User: What surface of this DUF4178 domain-containing protein from Bacillota does the minibinder cover?

Target: MLKTMECRDKKPMKVEFDVYTPINIEFGNWDISEDKTVYWRTGDFKKSLIEIGFAQKTGEIRSITLTLCENVYKSKEWNIENIEPIKGVPVLSIDRQQNETYIDEKGILNVYITDKTVYIQFSALEIESLIENNHVLFCLDCDDNICGVIINDVGDNEINILEQALK

Starting binder: MPTLAELLDEAGISVEIYSSIKRELKQHGEYPALIKVLRDDEPSVDERLDALYAVAEKHGIDPSQ

The two are predicted to dock like this:
């Protein structure tokens, strides 16, 4: 689980869609940082996997990578209309004794594609709050664990690429 | 042209193993070369599979896990 400890100022980000890397999102730049990236991974680890990269020591979000997802739907299955987002990026609770590159937790993974919005769901818990960095929304449950990601303002070409990648 | 899911299924490679391959290639600056082979229209399915297995072997990743 990815428990959010605080919300810091928003970061520049790059959102990419590709047939062999369906979704890749990067926040800021950490090329010169000595703080290693830890990847939290969820899905069934066979046909569905998402990775969330964060700084080992600080808990700062670095990346979100959807490697593949078997369960893809063209319906809206989320409700955020009554939730005012907090602008910024989450900073995660960290375990200082965690030295492994991966933290693997099997779970659900679903992708919902509507109009110009992509929702990546990796928890069955309801969305209770939102942290917004530009057109990317981090979905938080009632315990402040990240339970999903919403990407708004996705272009038609990028939607087509994503649908091809997850076909 | 195969989807990623079809390619991994044919190769017998889990998405977990593919994730590991990608990370190793990115750390060594070799990911663009793999993607060029996978995206190209000319390679056969076998040539695409050979490319995946070759990069896994180069980096000590057992693709059958």
């Amino acid at each position: 689980m990815l428990k959010t400890m605080e919300c810091r100022d928003k970061k520049p980000m790059k959102v990419e869609f590709d047939v062999y890397t369906p979704i890749n999102i990067e926040f800021g730049n950490w090329d010169i940082s000595e703080d290693k990236t830890v990847y939290w991974r969820t899905g069934d680890f066979k046909k569905s996997l998402i990775e969330i990269g964060f700084a080992q020591k600080t808990g700062e979000i670095r990346s979100i990578t959807l490697t593949l997802c078997e369960n893809v739907y063209k319906s809206k299955e989320w409700n955020i209309e009554n939730i005012e987002p907090i602008k910024g990026v989450p900073v995660l609770s960290i375990d200082r004794q965690q030295n492994e590159t991966y933290i693997d937790e099997k779970g659900i993974l679903n992708v919902y594609i509507t109009d110009k919005t992509v929702y990546i769901q990796f928890s069955a818990l309801e969305i209770e709050s939102l942290i917004e960095n530009n057109h990317v929304l981090f979905c938080l449950d009632c315990d402040d664990n990240i339970c999903g990601v919403i990407i708004n303002d996705v272009g038609d070409n990028e939607i087509n690429i994503l649908e091809q990648a997850l076909k | 042209m195969p989807t990623l899911a079809e390619l991994l299924d044919e190769a017998g490679i889990s998405v977990e193993i593919y994730s590991s391959i990608k990370r190793e290639l990115k750390q060594h600056g070799e990911y663009p070369a793999l993607i060029k082979v996978l995206r190209d229209d000319e390679p056969s399915v076998d040539e695409r599979l050979d490319a995946l297995y070759a990069v896994a072997e180069k980096h000590g990743i057992d693709p059958s896990q």

Expert: It covers strands carrying target Arg41, Glu51 and Leu68, and loops carrying Tyr20 and Phe45. All structures and binding effects here are computed, not measured. Each step modifies the current lead, the best design so far. Mutated residues are the binder's, and the partners they touch are the target's.

User: Leu4 packs against Tyr20 and Leu68, Val15 nestles between Phe45 and Leu68, and Tyr31 hydrogen-bonds to Thr21. Should p.Leu4Pro, p.Val15Leu and p.Tyr31Glu together enhance or reduce affinity?

Expert: They are expected to reduce it, though no reliable pose emerges. Proline may disturb the first helix, or leucine may crowd its site.

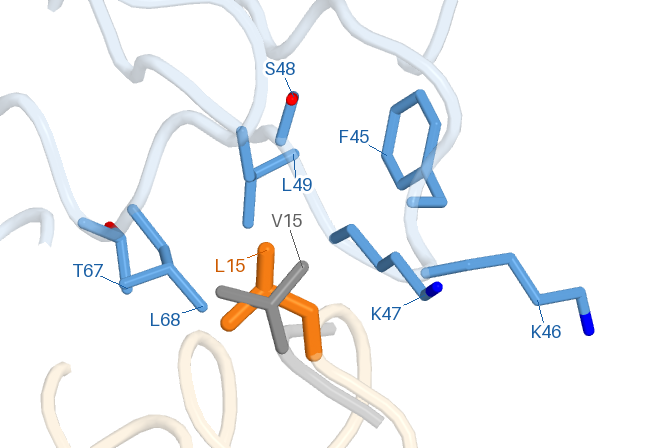
Position 15's p.Val15Leu near target Phe45 and Leu68 (old side chain gray, new orange, target blue). Throughout, dashed lines are the polar contacts of just the one model drawn; the text counts only contacts that most of the models share.

User: Glu16, in the second helix, salt-bridges Arg41 and touches Phe45, near Asp104. Does p.Glu16Leu compromise recognition?

Expert: No, predicted recognition improves, making this the current lead. Leucine packs against Arg41, Phe45 and Leu49. Nonpolar packing and relief from Asp104's like charge probably outweigh the lost bridge.

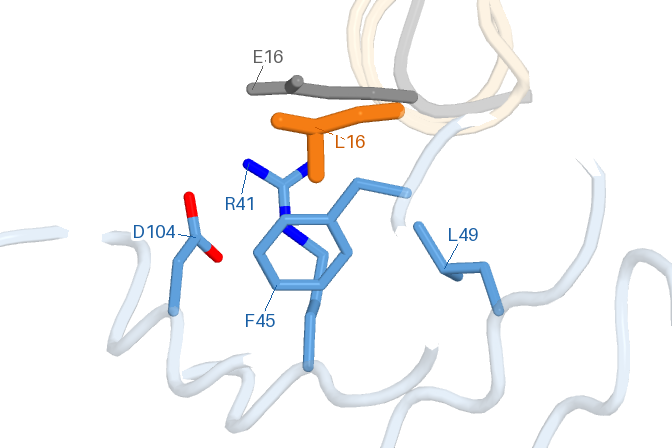
Mutation p.Glu16Leu with target Arg41, Phe45, Leu49 and Asp104.

User: Val15 presses against Phe45 through Leu49, Thr67 and Leu68, while Lys22 grazes Thr67. Is p.Val15Ala with p.Lys22Arg a gain-of-affinity pair?

Expert: Yes, predicted affinity improves, and both carry forward. Ala15 keeps Leu68 and its backbone bonds to Phe45 and Lys46, while Arg22 reaches Glu51 and Thr67. Less crowding or the new polar contacts could be responsible.

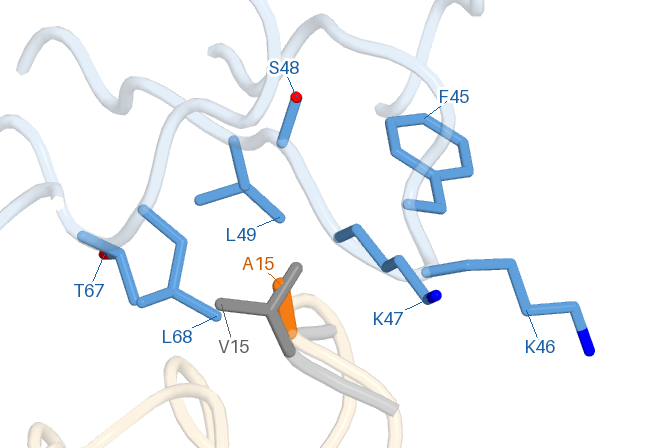
Mutation p.Val15Ala with target Phe45, Lys46 and Leu68.

User: Pro2's backbone bonds to Tyr20, and Ser19 hydrogen-bonds to Arg41 and Glu51. True or false: p.Pro2Ile with p.Ser19Ile would outperform the current lead.

Expert: False, it is predicted to fall far behind. Ile2 hardly meets Tyr20, and Ile19 packs against Leu49 and Glu51, possibly covering a charge it cannot satisfy.

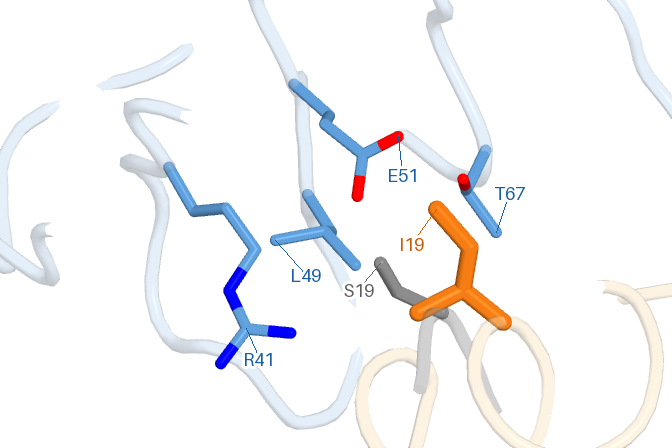
Mutation p.Ser19Ile with target Arg41, Leu49 and Glu51.

User: Tyr31, in the third helix, hydrogen-bonds to Thr21. Should p.Tyr31Phe enhance or reduce affinity?

Expert: Neither, in the predictions, so the lead stays. Phenylalanine only brushes Tyr20 and Thr21, suggesting the hydroxyl is dispensable.

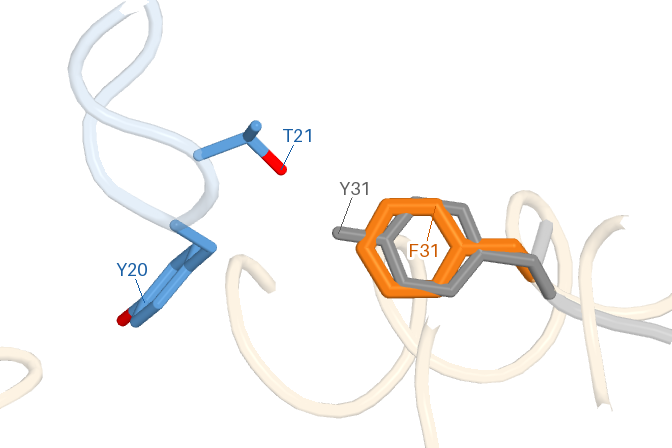
Mutation p.Tyr31Phe with target Tyr20 and Thr21.

User: Leu4 and Ala15 touch Leu68, and Leu16 touches Phe45. Do p.Leu4Phe, p.Ala15Val and p.Leu16Phe compromise recognition?

Expert: Yes, predicted recognition suffers badly, and the pose is uncertain. Every side chain grows, so crowding is plausible.

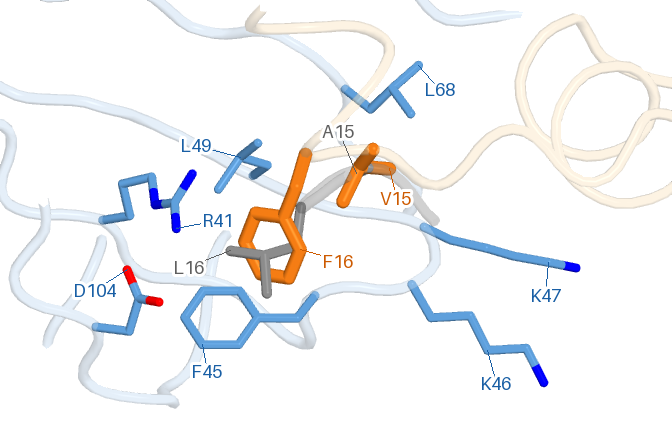
Mutations p.Ala15Val and p.Leu16Phe near target Phe45, Leu49 and Leu68.

User: Ala5 grazes Leu68, while Arg39 salt-bridges Asp18 and packs against Tyr20. Is p.Ala5Pro with p.Arg39Ala a gain-of-affinity pair?

Expert: No, it reduces predicted affinity. Pro5 packs against Leu68 and Leu166, but Ala39 loses Asp18 and most Tyr20 contact, perhaps the greater effect.

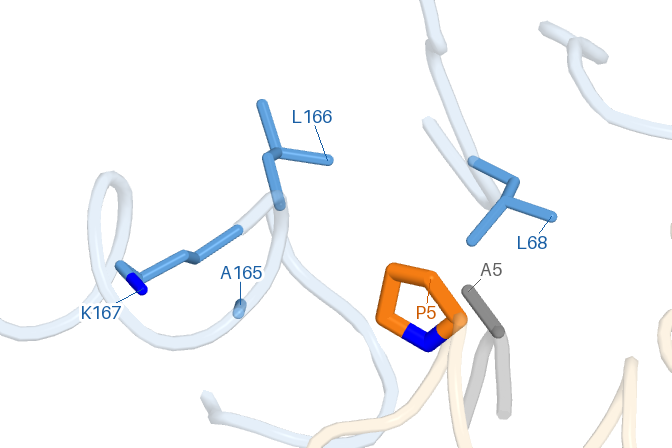
Mutation p.Ala5Pro with target Leu68 and Leu166.

User: Ala5 and Leu7 only brush Leu68 and Tyr20, respectively. True or false: p.Ala5Glu with p.Leu7Tyr would beat the current lead.

Expert: False, it is predicted to do much worse. Glu5 salt-bridges Lys47 and Tyr7 packs against Tyr20, so the contacts leave this unexplained.

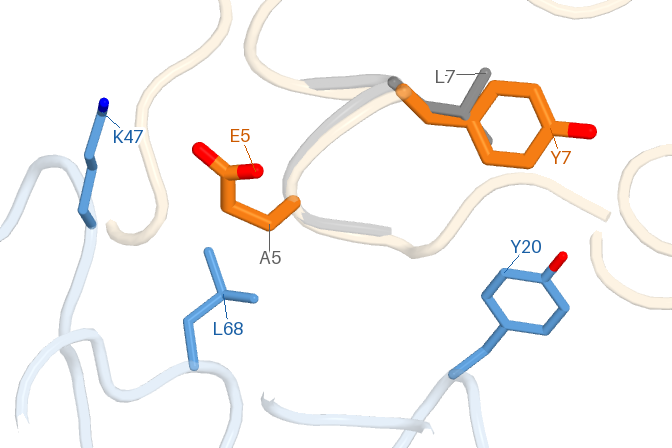
Mutations p.Ala5Glu and p.Leu7Tyr with target Tyr20, Lys47 and Leu68.

User: Arg22 salt-bridges Glu51 and hydrogen-bonds to Thr67. Should p.Arg22Phe enhance or reduce affinity?

Expert: It is expected to do neither, and arginine stays. The ring packs against Thr21 and Thr65, apparently compensating for the polar bonds.

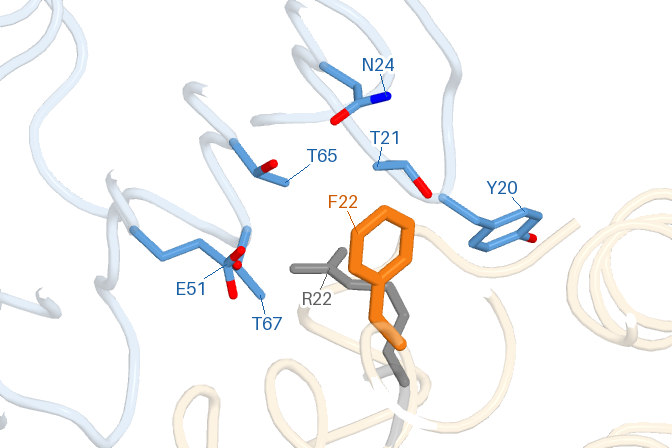
Mutation p.Arg22Phe with target Thr21, Glu51, Thr65 and Thr67.

User: Arg23 packs against Tyr39 and Tyr102, salt-bridges Glu51 and hydrogen-bonds to Thr65. Does p.Arg23His compromise recognition?

Expert: No, predicted recognition is about the same, and the lead stands. Histidine keeps both tyrosines and hydrogen-bonds to Glu51, which seems sufficient.

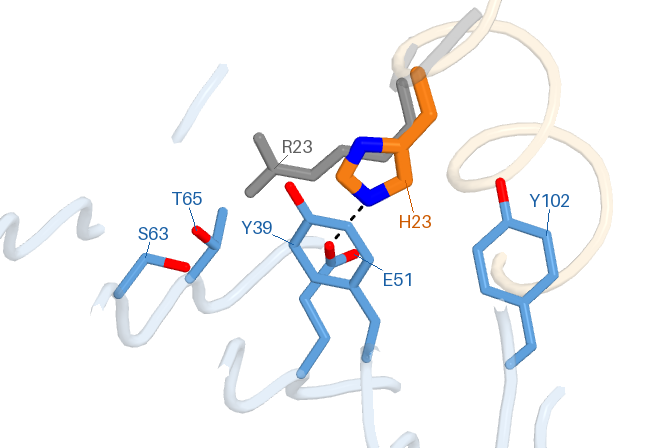
Mutation p.Arg23His with target Tyr39, Glu51 and Tyr102.

User: At that same arginine, is p.Arg23Lys a gain-of-affinity substitution?

Expert: No, it reduces predicted affinity despite keeping the tyrosines and the salt bridge. Histidine also loses Thr65, so that cannot explain it. Perhaps a flat group, as in arginine or histidine, suits the aromatic rings better.

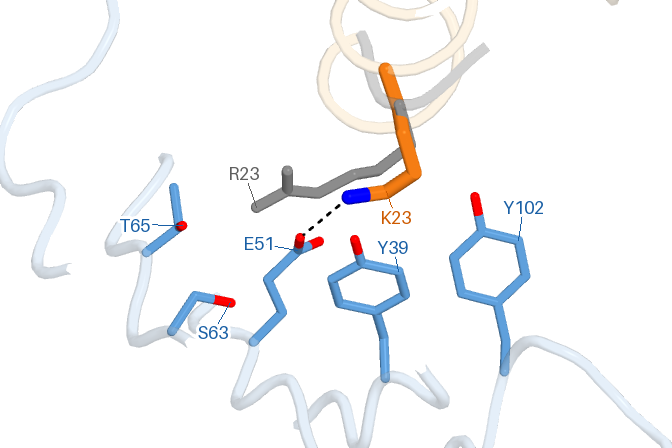
Mutation p.Arg23Lys with target Tyr39, Glu51 and Tyr102.

User: Arg23 pairs with Glu51, and Arg39 with Asp18. True or false: p.Arg23Val with p.Arg39Tyr would outperform the current lead.

Expert: False, it is predicted to underperform. Val23 keeps only the tyrosines, while binder Tyr39 hydrogen-bonds to Asp18 and packs against Val19 and Tyr20. Giving up the charge pairing may be the cost.

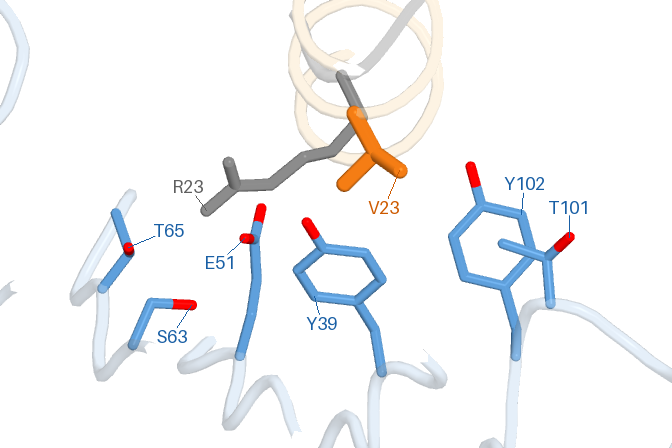
Mutation p.Arg23Val with target Tyr39, Glu51 and Tyr102.

User: Leu8 grazes Leu68, and Leu38 packs against Tyr20, bonding to it through its backbone. Should p.Leu8Phe with p.Leu38Ile enhance or reduce affinity?

Expert: A large reduction is expected. Ile38 loses the backbone bond. Phe8 packs against Leu68, possibly displacing binder Leu4 and Ala15, which lose that contact.

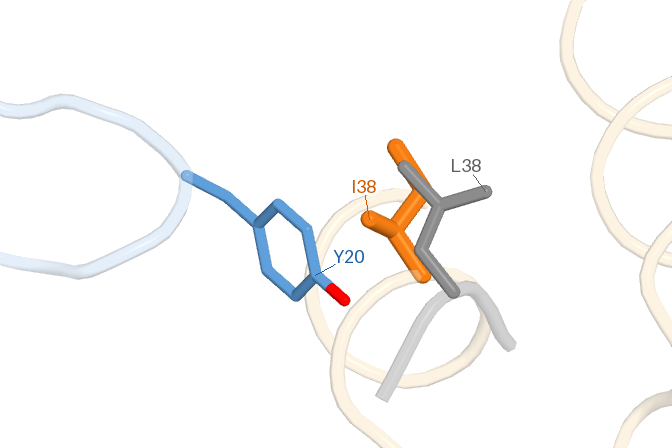
Mutation p.Leu38Ile with target Tyr20.

User: Ala5 skims Leu68, and Arg39 bridges to Asp18. Do p.Ala5Arg and p.Arg39Glu compromise recognition?

Expert: Yes, predicted recognition declines. Arg5 bonds to the Lys167 backbone, but Glu39 sits near Asp18, where repulsion is likely.

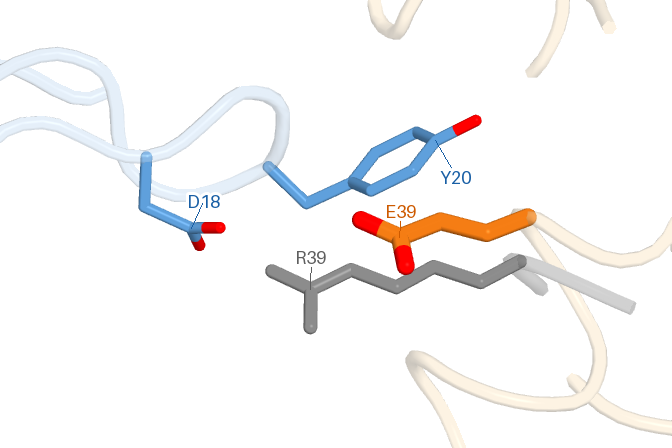
Mutation p.Arg39Glu with target Asp18 and Tyr20.

User: Leu8 is just within reach of Leu68, and Arg39 contacts Asp18 and Tyr20. Is p.Leu8Met with p.Arg39Lys a gain-of-affinity pair?

Expert: No, predicted affinity is essentially unchanged, so neither is kept. Met8 stays marginal and Lys39 preserves both contacts, suggesting either positive side chain serves.

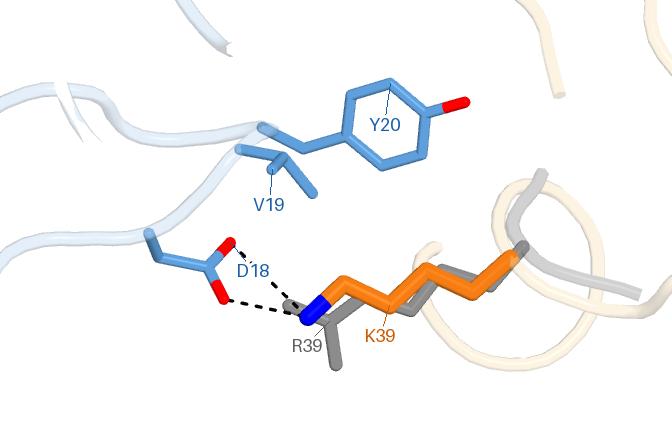
Mutation p.Arg39Lys with target Asp18 and Tyr20.

User: Leu16 packs against Arg41, Phe45 and Leu49, Ser20 contacts Arg41 and Tyr102, and Arg39 bridges to Asp18. True or false: p.Leu16Asn, p.Ser20Leu and p.Arg39Tyr would beat the current lead.

Expert: False, they are predicted to trail it by far. Asn16 hydrogen-bonds to Arg41 but loses Leu49, Leu20 loses Arg41, and binder Tyr39 trades the bridge for hydrogen bonds and packing. Polarity and greasiness may be misplaced at 16 and 20.

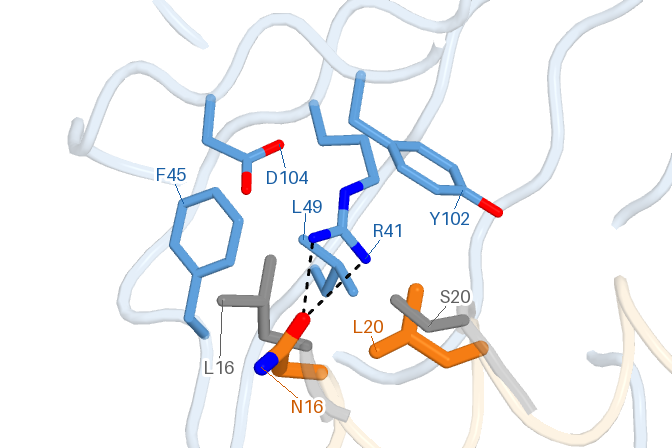
Mutations p.Leu16Asn and p.Ser20Leu with target Arg41, Phe45, Leu49 and Tyr102.

User: Ser20 hydrogen-bonds to Arg41, Leu25 has no lasting contact, and Ile35 grazes Tyr20. Should p.Ser20Glu, p.Leu25Ala and p.Ile35Val enhance or reduce affinity?

Expert: They are expected to enhance it, giving a new current lead. Glu20 salt-bridges Arg41, Val35 packs against Tyr20, and Ala25 stays off the interface. The charge pair is a plausible contributor, though no mutation is isolated.

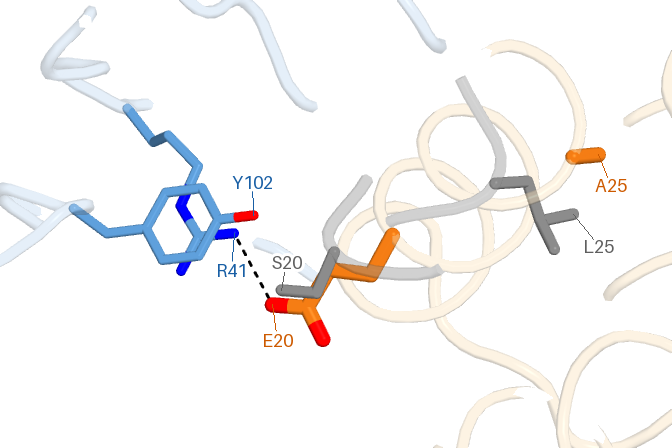
Mutations p.Ser20Glu and p.Leu25Ala with target Arg41 and Tyr102.

User: Leu16 packs against Phe45, Arg23 bonds to Glu51 and Tyr102, and Val35 touches Tyr20. Do p.Leu16Ile, p.Arg23Leu and p.Val35Glu compromise recognition?

Expert: Yes, predicted recognition worsens. Ile16 keeps leucine's contacts, so likelier causes are Leu23, which only packs, and Glu35, which leaves Tyr20 and approaches Asp18's like charge.

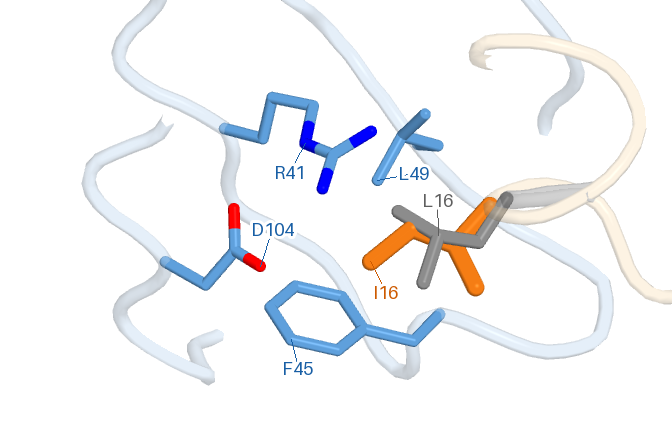
Mutation p.Leu16Ile with target Arg41, Phe45 and Leu49.

User: Which design is best overall?

Expert: The one carrying p.Val15Ala, p.Glu16Leu, p.Ser20Glu, p.Lys22Arg, p.Leu25Ala and p.Ile35Val. It is predicted to bind far better than the start, with a confidently modelled interface.

Final binder: MPTLAELLDEAGISALIYSEIRREAKQHGEYPALVKVLRDDEPSVDERLDALYAVAEKHGIDPSQ

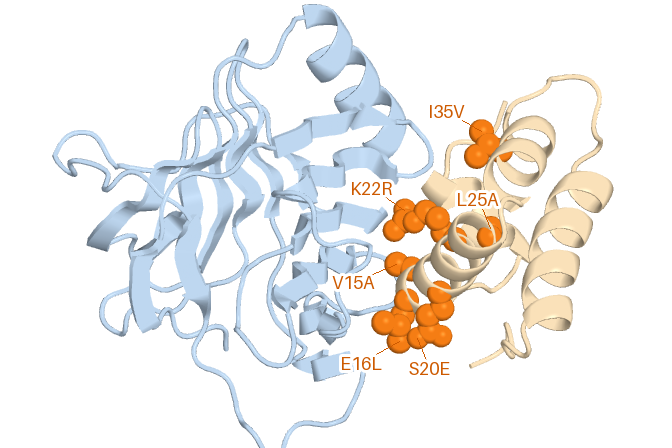
The final complex, with target pale blue, binder pale orange and changed side chains as orange spheres.

User: What does this target want from a binder?

Expert: The predictions favor a second helix with small Ala15 and nonpolar Leu16, backbone-bonded to the target's Phe45 loop. Further along, they favor Glu20 facing target Arg41, arginine or phenylalanine at 22, and arginine or histidine at 23, beside target Tyr39, Glu51 and Tyr102. Binder Leu4, Val35, Leu38 and a long positive side chain at 39 cover target Tyr20.

They disfavor lysine at 23 and, judging only from combined mutations, extra bulk around target Leu68, nonpolar replacements at 19 or 23, and acidic residues at 35 or 39, near target Asp18.